The target is a response regulator receiver protein from Gammaproteobacteria.

Target sequence: MLGDDMREVVNILIVEDDEVDVESLKRLFDKKGIKNPVYRAANGVEALEIMRGENNRSKVPKPYVVLLDINMPLMNGIEMLKEMRNDEQLKDSIVFILTTSPRDEDKSISYQLNVAGYFLKQDIKELVNLLSLYWQLNEFPEG

Starting nanobody, numbered sequentially along the chain: DVQLQASGGGSVQAGGSLRLSCVASQNTSSFSVAGWYRQVPGSQRERVALILGRFLQQAGSVEGRFTISRDNAKNSIYLQMNNLKPEDSAVYYCRALDDSSYWGQGTQVTVSS

All structures and outcomes here are computed predictions, and none has been measured in an experiment.

What happens when the binder takes L56S in CDR2 and R95M in CDR3?

Prediction: The pair is expected to hurt badly, so the starting design remains the incumbent. There, binder Arg95 hydrogen-bonds to the backbone of target Gln136, Leu137 and Glu139, while the backbone of binder Leu56 bonds to target Asn114. The variant cannot be placed reliably. Methionine cannot replace arginine's hydrogen bonds, making it a plausible culprit, though either edit could contribute.

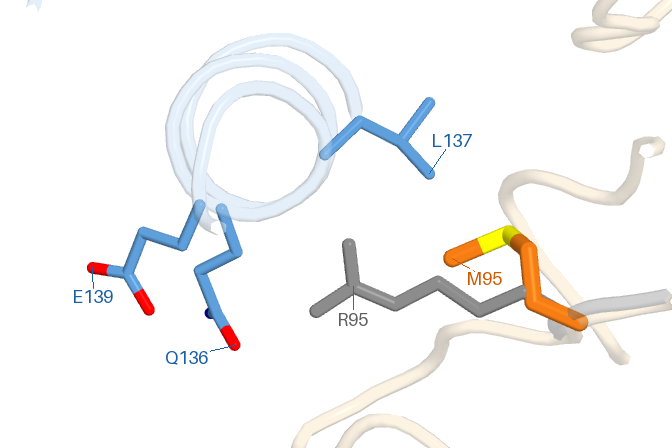
R95M laid onto the earlier design's pose, with the old side chain gray, the new one orange, and target Gln136, Leu137 and Glu139 blue. Here and below, any dashes link polar atoms that lie close in one sampled model; the discussion ignores those that don't recur across predictions.

How does S32T in CDR1 fare?

Prediction: Binding is expected to stay about the same, and the incumbent is kept. Serine only grazes target Leu130, and threonine, despite its extra methyl group, does no more.

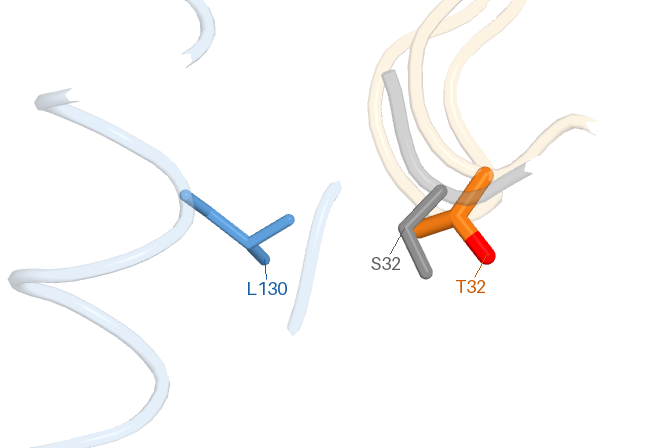
S32T beside target Leu130.

What about V33M in CDR1 with G53P in CDR2?

Prediction: This variant is predicted to bind much more weakly and is dropped. Binder Val33 rests against target Leu133 and Leu137, and binder Gly53 lightly brushes target Ala116 and Leu130. No dependable arrangement emerges after the edits. Methionine may crowd the leucines, or proline may force an unsuitable bend in the loop.

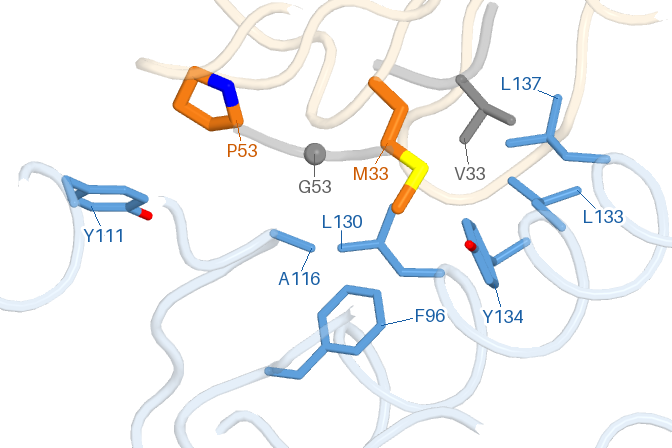
V33M and G53P with target residues including Ala116, Leu130, Leu133 and Leu137.

What do L52F in CDR2 and R95K in CDR3 do?

Prediction: They are predicted to diminish binding, so the incumbent stays. Binder Leu52 sits in a hydrophobic patch formed by target Ile94, Phe96, Leu130 and Tyr134. The variant's placement is uncertain, but a rigid ring may fit that patch poorly, and lysine may not reproduce arginine's spread of hydrogen bonds.

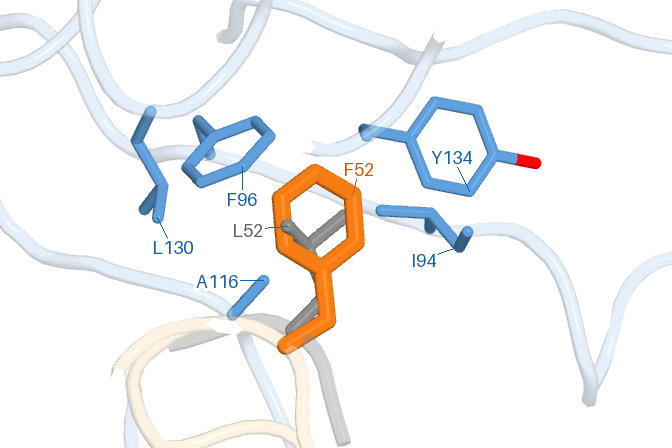
L52F among target Ile94, Phe96, Ala116, Leu130 and Tyr134.

What comes of S32L in CDR1 and S100G in CDR3?

Prediction: The variant is predicted to bind more tightly and becomes the incumbent. Binder Leu32 settles against Leu130 on a target helix, which serine hardly reached. Binder position 100 makes no lasting contact either way, and binder Phe55 loses its contact with target Ser93. Added hydrophobic packing is the likelier explanation, although an effect of glycine on the loop cannot be excluded.

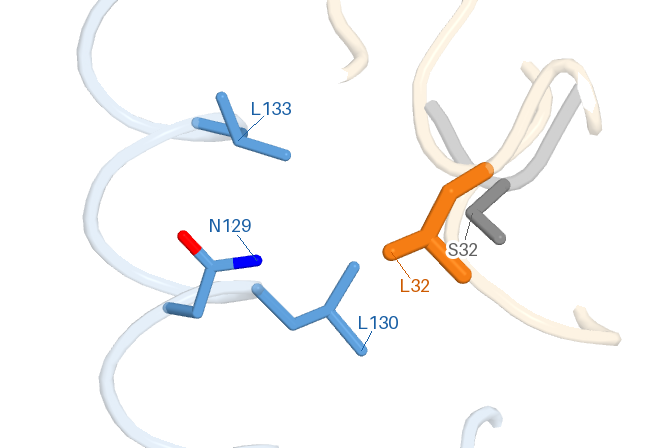
S32L beside target Asn129, Leu130 and Leu133.

How does the complex respond to F55Y and Q57K in CDR2?

Prediction: Its stability is expected to be essentially unchanged, and neither edit is kept. Binder Tyr55 retains the ring's contacts with target Ile94, Asn114 and Ala116 and adds a hydrogen bond to the backbone of target Asp92. Binder Lys57 forms a salt bridge with that aspartate, which glutamine only skimmed. These extra contacts do not explain the flat result.

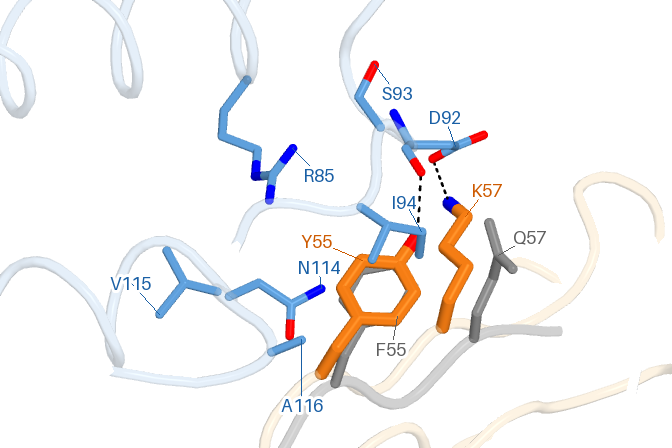
F55Y and Q57K with target residues including Asp92, Ile94, Asn114 and Ala116.

What if CDR2 takes R54N and L56K?

Prediction: Together they are predicted to boost binding, and both carry forward. Like arginine, binder Asn54 leans on target Tyr111 and pairs backbone to backbone with target Ala116. Binder Lys56 bonds through its backbone to target Asn114, a contact that had faded for leucine in the incumbent. Elsewhere, binder Phe55 and Gln57 now press against target Asp92, and framework Arg47 bonds to the backbone of target Glu139. The loop may be seating better, though neither edit can be credited alone.

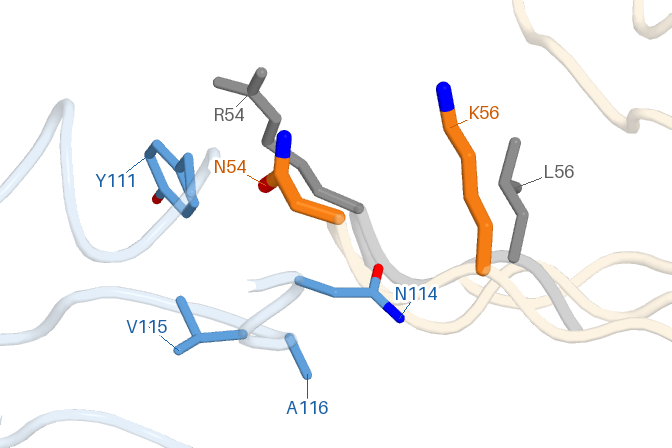
R54N and L56K beside target Tyr111, Asn114, Val115 and Ala116.

What is the effect of G53D in CDR2?

Prediction: This edit is predicted to destabilize the complex severely and is discarded. Binder Gly53 lies just within reach of target Ala116 and Leu130, and the aspartate variant has no trustworthy placement. A charged side chain probably suits this close, nonpolar spot poorly, and the loop may also need glycine's backbone freedom.

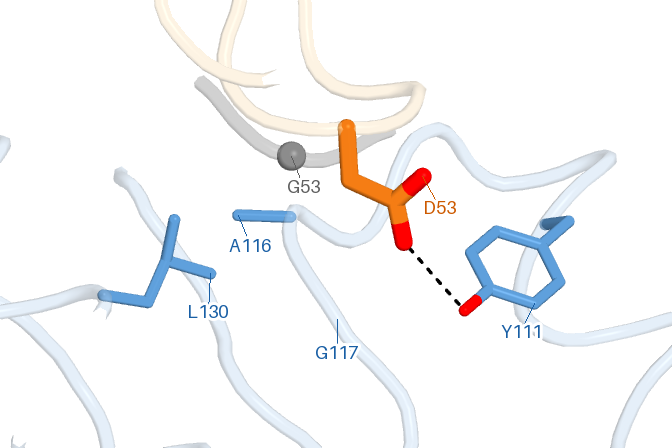
G53D with target Tyr111, Ala116, Gly117 and Leu130.

How do the CDR2 neighbours G53A and N54V fare?

Prediction: The variant is predicted to bind far worse, leaving the incumbent in place. Alanine keeps glycine's faint contacts. Binder Val54 still meets target Tyr111, but the backbone bond to target Ala116 disappears. Framework contacts rearrange, and binder Leu32 loses target Leu133, its partner in the incumbent. Either the added methyl or valine's branching could distort the loop.

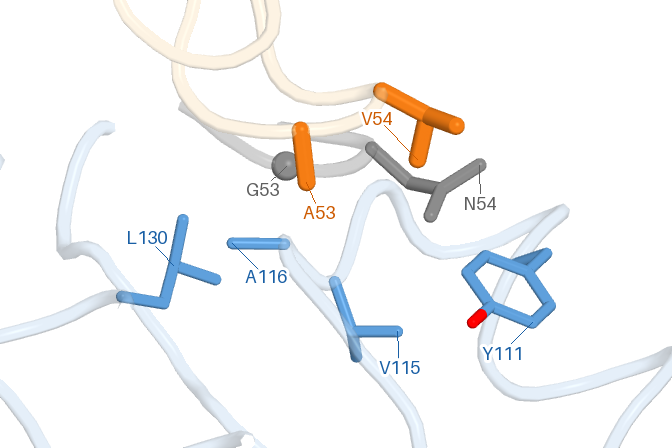
G53A and N54V beside target Tyr111, Val115, Ala116 and Leu130.

What follows from L52Y and F55L in CDR2?

Prediction: These edits are expected to hurt greatly and are not kept. In the incumbent, binder Leu52 and Phe55 both contact target Ile94 and Ala116, and Phe55 also shares a backbone bond with target Val115. The new complex cannot be modelled with confidence. Exchanging the aliphatic and aromatic positions may overfill one site and underfill the other.

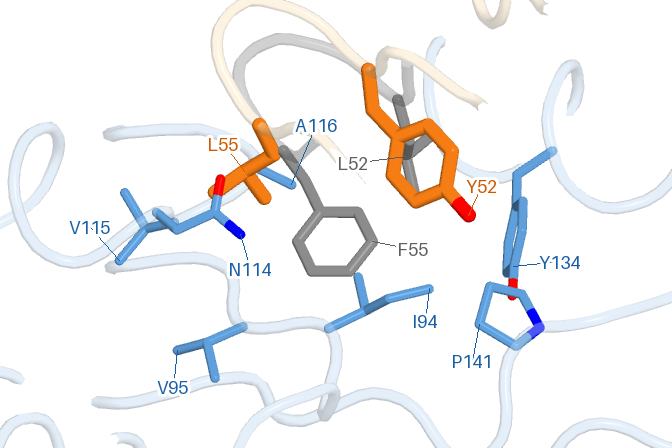
L52Y and F55L laid onto the earlier design's pose, with target residues including Ile94, Val115, Ala116 and Tyr134.

What does L97F in CDR3 do?

Prediction: It is predicted to diminish binding, so leucine stays. Both side chains lie against target Gln136 and Leu137. With phenylalanine, however, binder Arg47 loses its bond to target Glu139, and binder Leu50 and Gln57 lose touch with target Pro141. The bulkier ring may nudge the binder out of position.

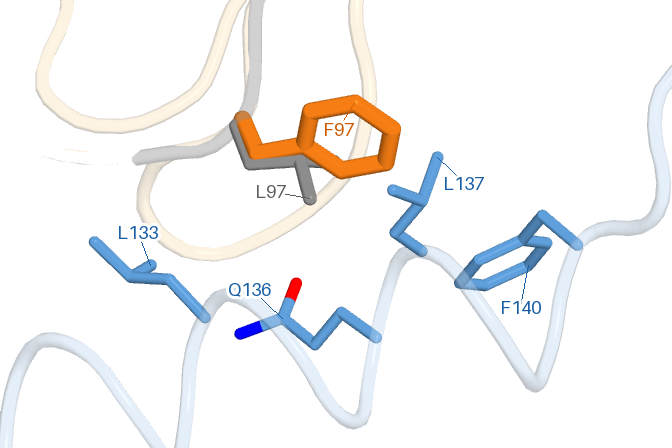
L97F beside target Leu133, Gln136, Leu137 and Phe140.

What about N54M and K56N in CDR2?

Prediction: The variant is predicted to bind more weakly and is set aside. The edited positions keep their contacts with target Tyr111, Ala116 and Asn114, but binder Phe55 and Gln57 no longer rest on target Asp92. This suggests that the edited side chains influence how their neighbours sit.

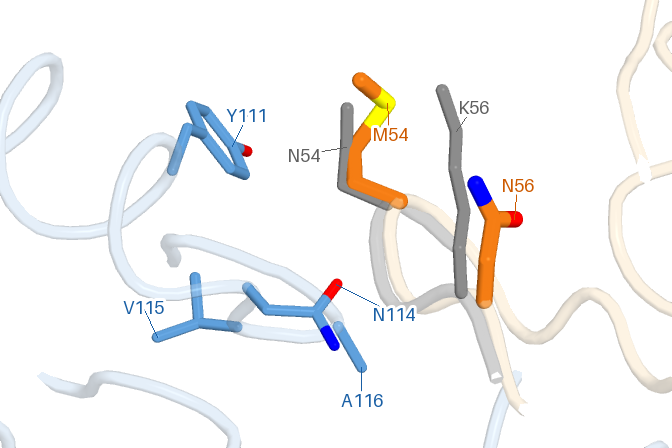
N54M and K56N with target Tyr111, Asn114, Val115 and Ala116.

How does the binder do with N54D in CDR2 and R95G in CDR3?

Prediction: It is predicted to bind much worse, and the incumbent holds. Binder Asp54 keeps asparagine's contacts and adds a hydrogen bond to target Tyr111. Binder Arg95, by now only brushing target Gln136, Leu137 and Asn138, gives way to a glycine that grazes Leu137 alone. Contacts elsewhere are both gained and lost, so the cause is unclear. Burying a carboxylate or removing arginine's bulk could each be costly.

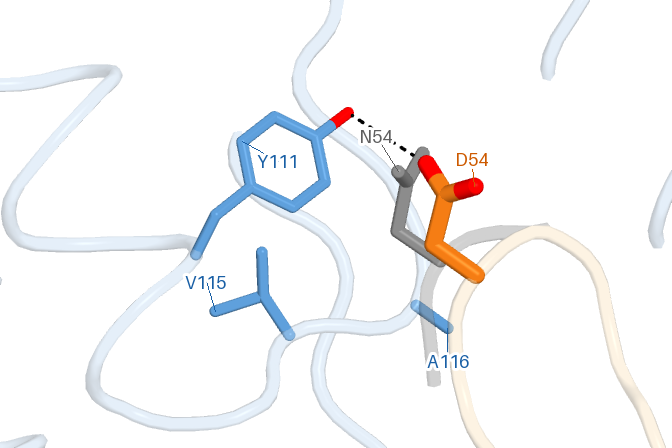
N54D beside target Tyr111, Val115 and Ala116.

What happens with F55Y alone in CDR2?

Prediction: The edit is predicted to stabilize the complex and joins the incumbent. Tyrosine preserves phenylalanine's contacts and adds a hydrogen bond to the backbone of target Asp92, presumably through its hydroxyl. Binder Asn54 also gains a bond to the backbone of target Val115. The earlier pairing with Q57K was neutral, so either that lysine offset the benefit or tyrosine depends on the since-altered loop.

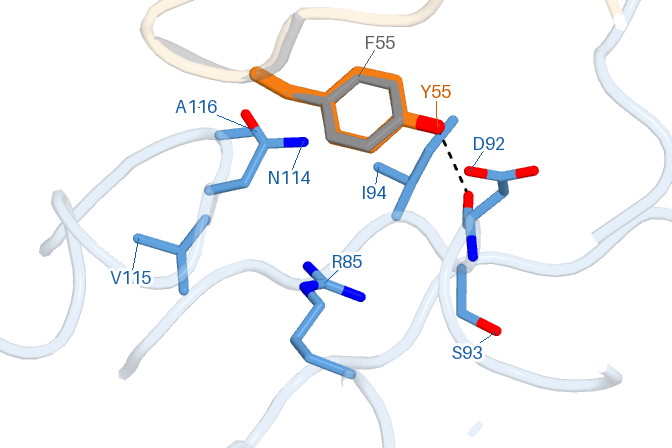
F55Y with target residues including Asp92, Ile94, Asn114 and Val115.

What comes of L32Y in CDR1 and L97I in CDR3?

Prediction: The pair is predicted to diminish binding sharply and is rejected. Binder Ile97 keeps leucine's contacts with target Leu133, Gln136 and Leu137. Binder Tyr32 meets target Leu130 instead of Leu133, and binder Tyr55 loses its backbone bond to target Val115. The larger ring may shift the binder, though isoleucine's different shape could matter too.

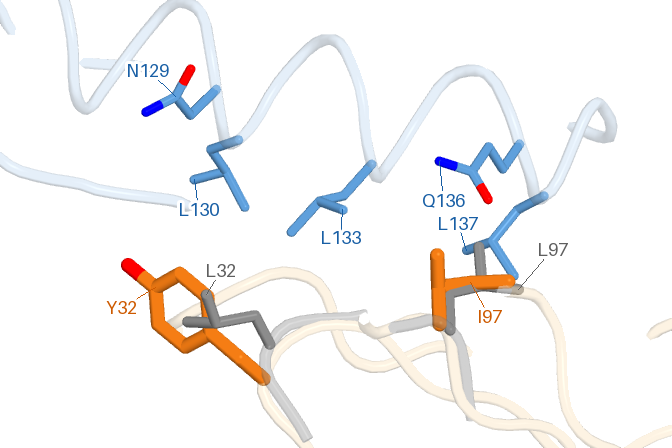
L32Y and L97I with target Asn129, Leu130, Leu133, Gln136 and Leu137.

The best design overall carries S32L, R54N, F55Y, L56K and S100G, and is predicted to bind far more tightly than the start.

Final sequence: DVQLQASGGGSVQAGGSLRLSCVASQNTSSFLVAGWYRQVPGSQRERVALILGNYKQQAGSVEGRFTISRDNAKNSIYLQMNNLKPEDSAVYYCRALDDGSYWGQGTQVTVSS

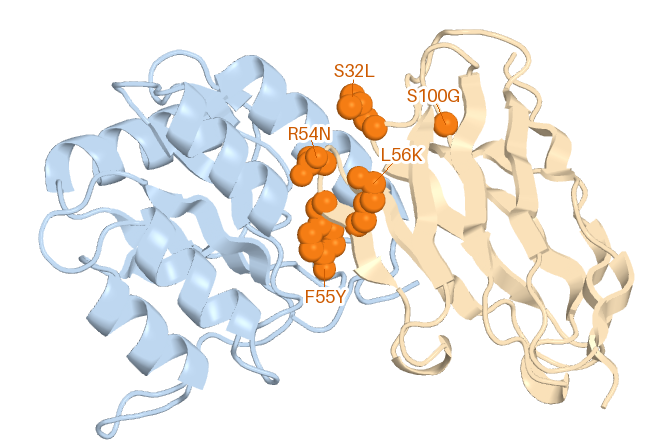
The whole final complex, with the target pale blue, the binder pale orange, and side chains that differ from the start as orange spheres.

For this target, the predictions favor medium-sized aliphatic side chains against the hydrophobic helix face. Binder Leu32, Val33, Leu50 and Leu97 cover target Leu133 and Leu137 between them, while binder Leu52 reaches target Ile94, Ala116, Leu130 and Tyr134. Nearby, binder Arg47 and Arg95 offer hydrogen bonds to the target backbone at Glu139 and Leu137.

They also favor a CDR2 that hydrogen-bonds along target Asn114 to Ala116. In the binder, that means glycine at 53, asparagine at 54 together with lysine at 56, and tyrosine at 55, whose ring covers target Ile94 while it bonds to target Asp92.

The predictions argue against replacing binder Gly53 or Arg95, and against aromatic rings at binder positions 32, 52 and 97, although only G53D and L97F isolate those penalties. An extra hydrogen bond or salt bridge is no guarantee of a predicted gain: the favored designs add contacts while keeping CDR2's backbone paired with the target.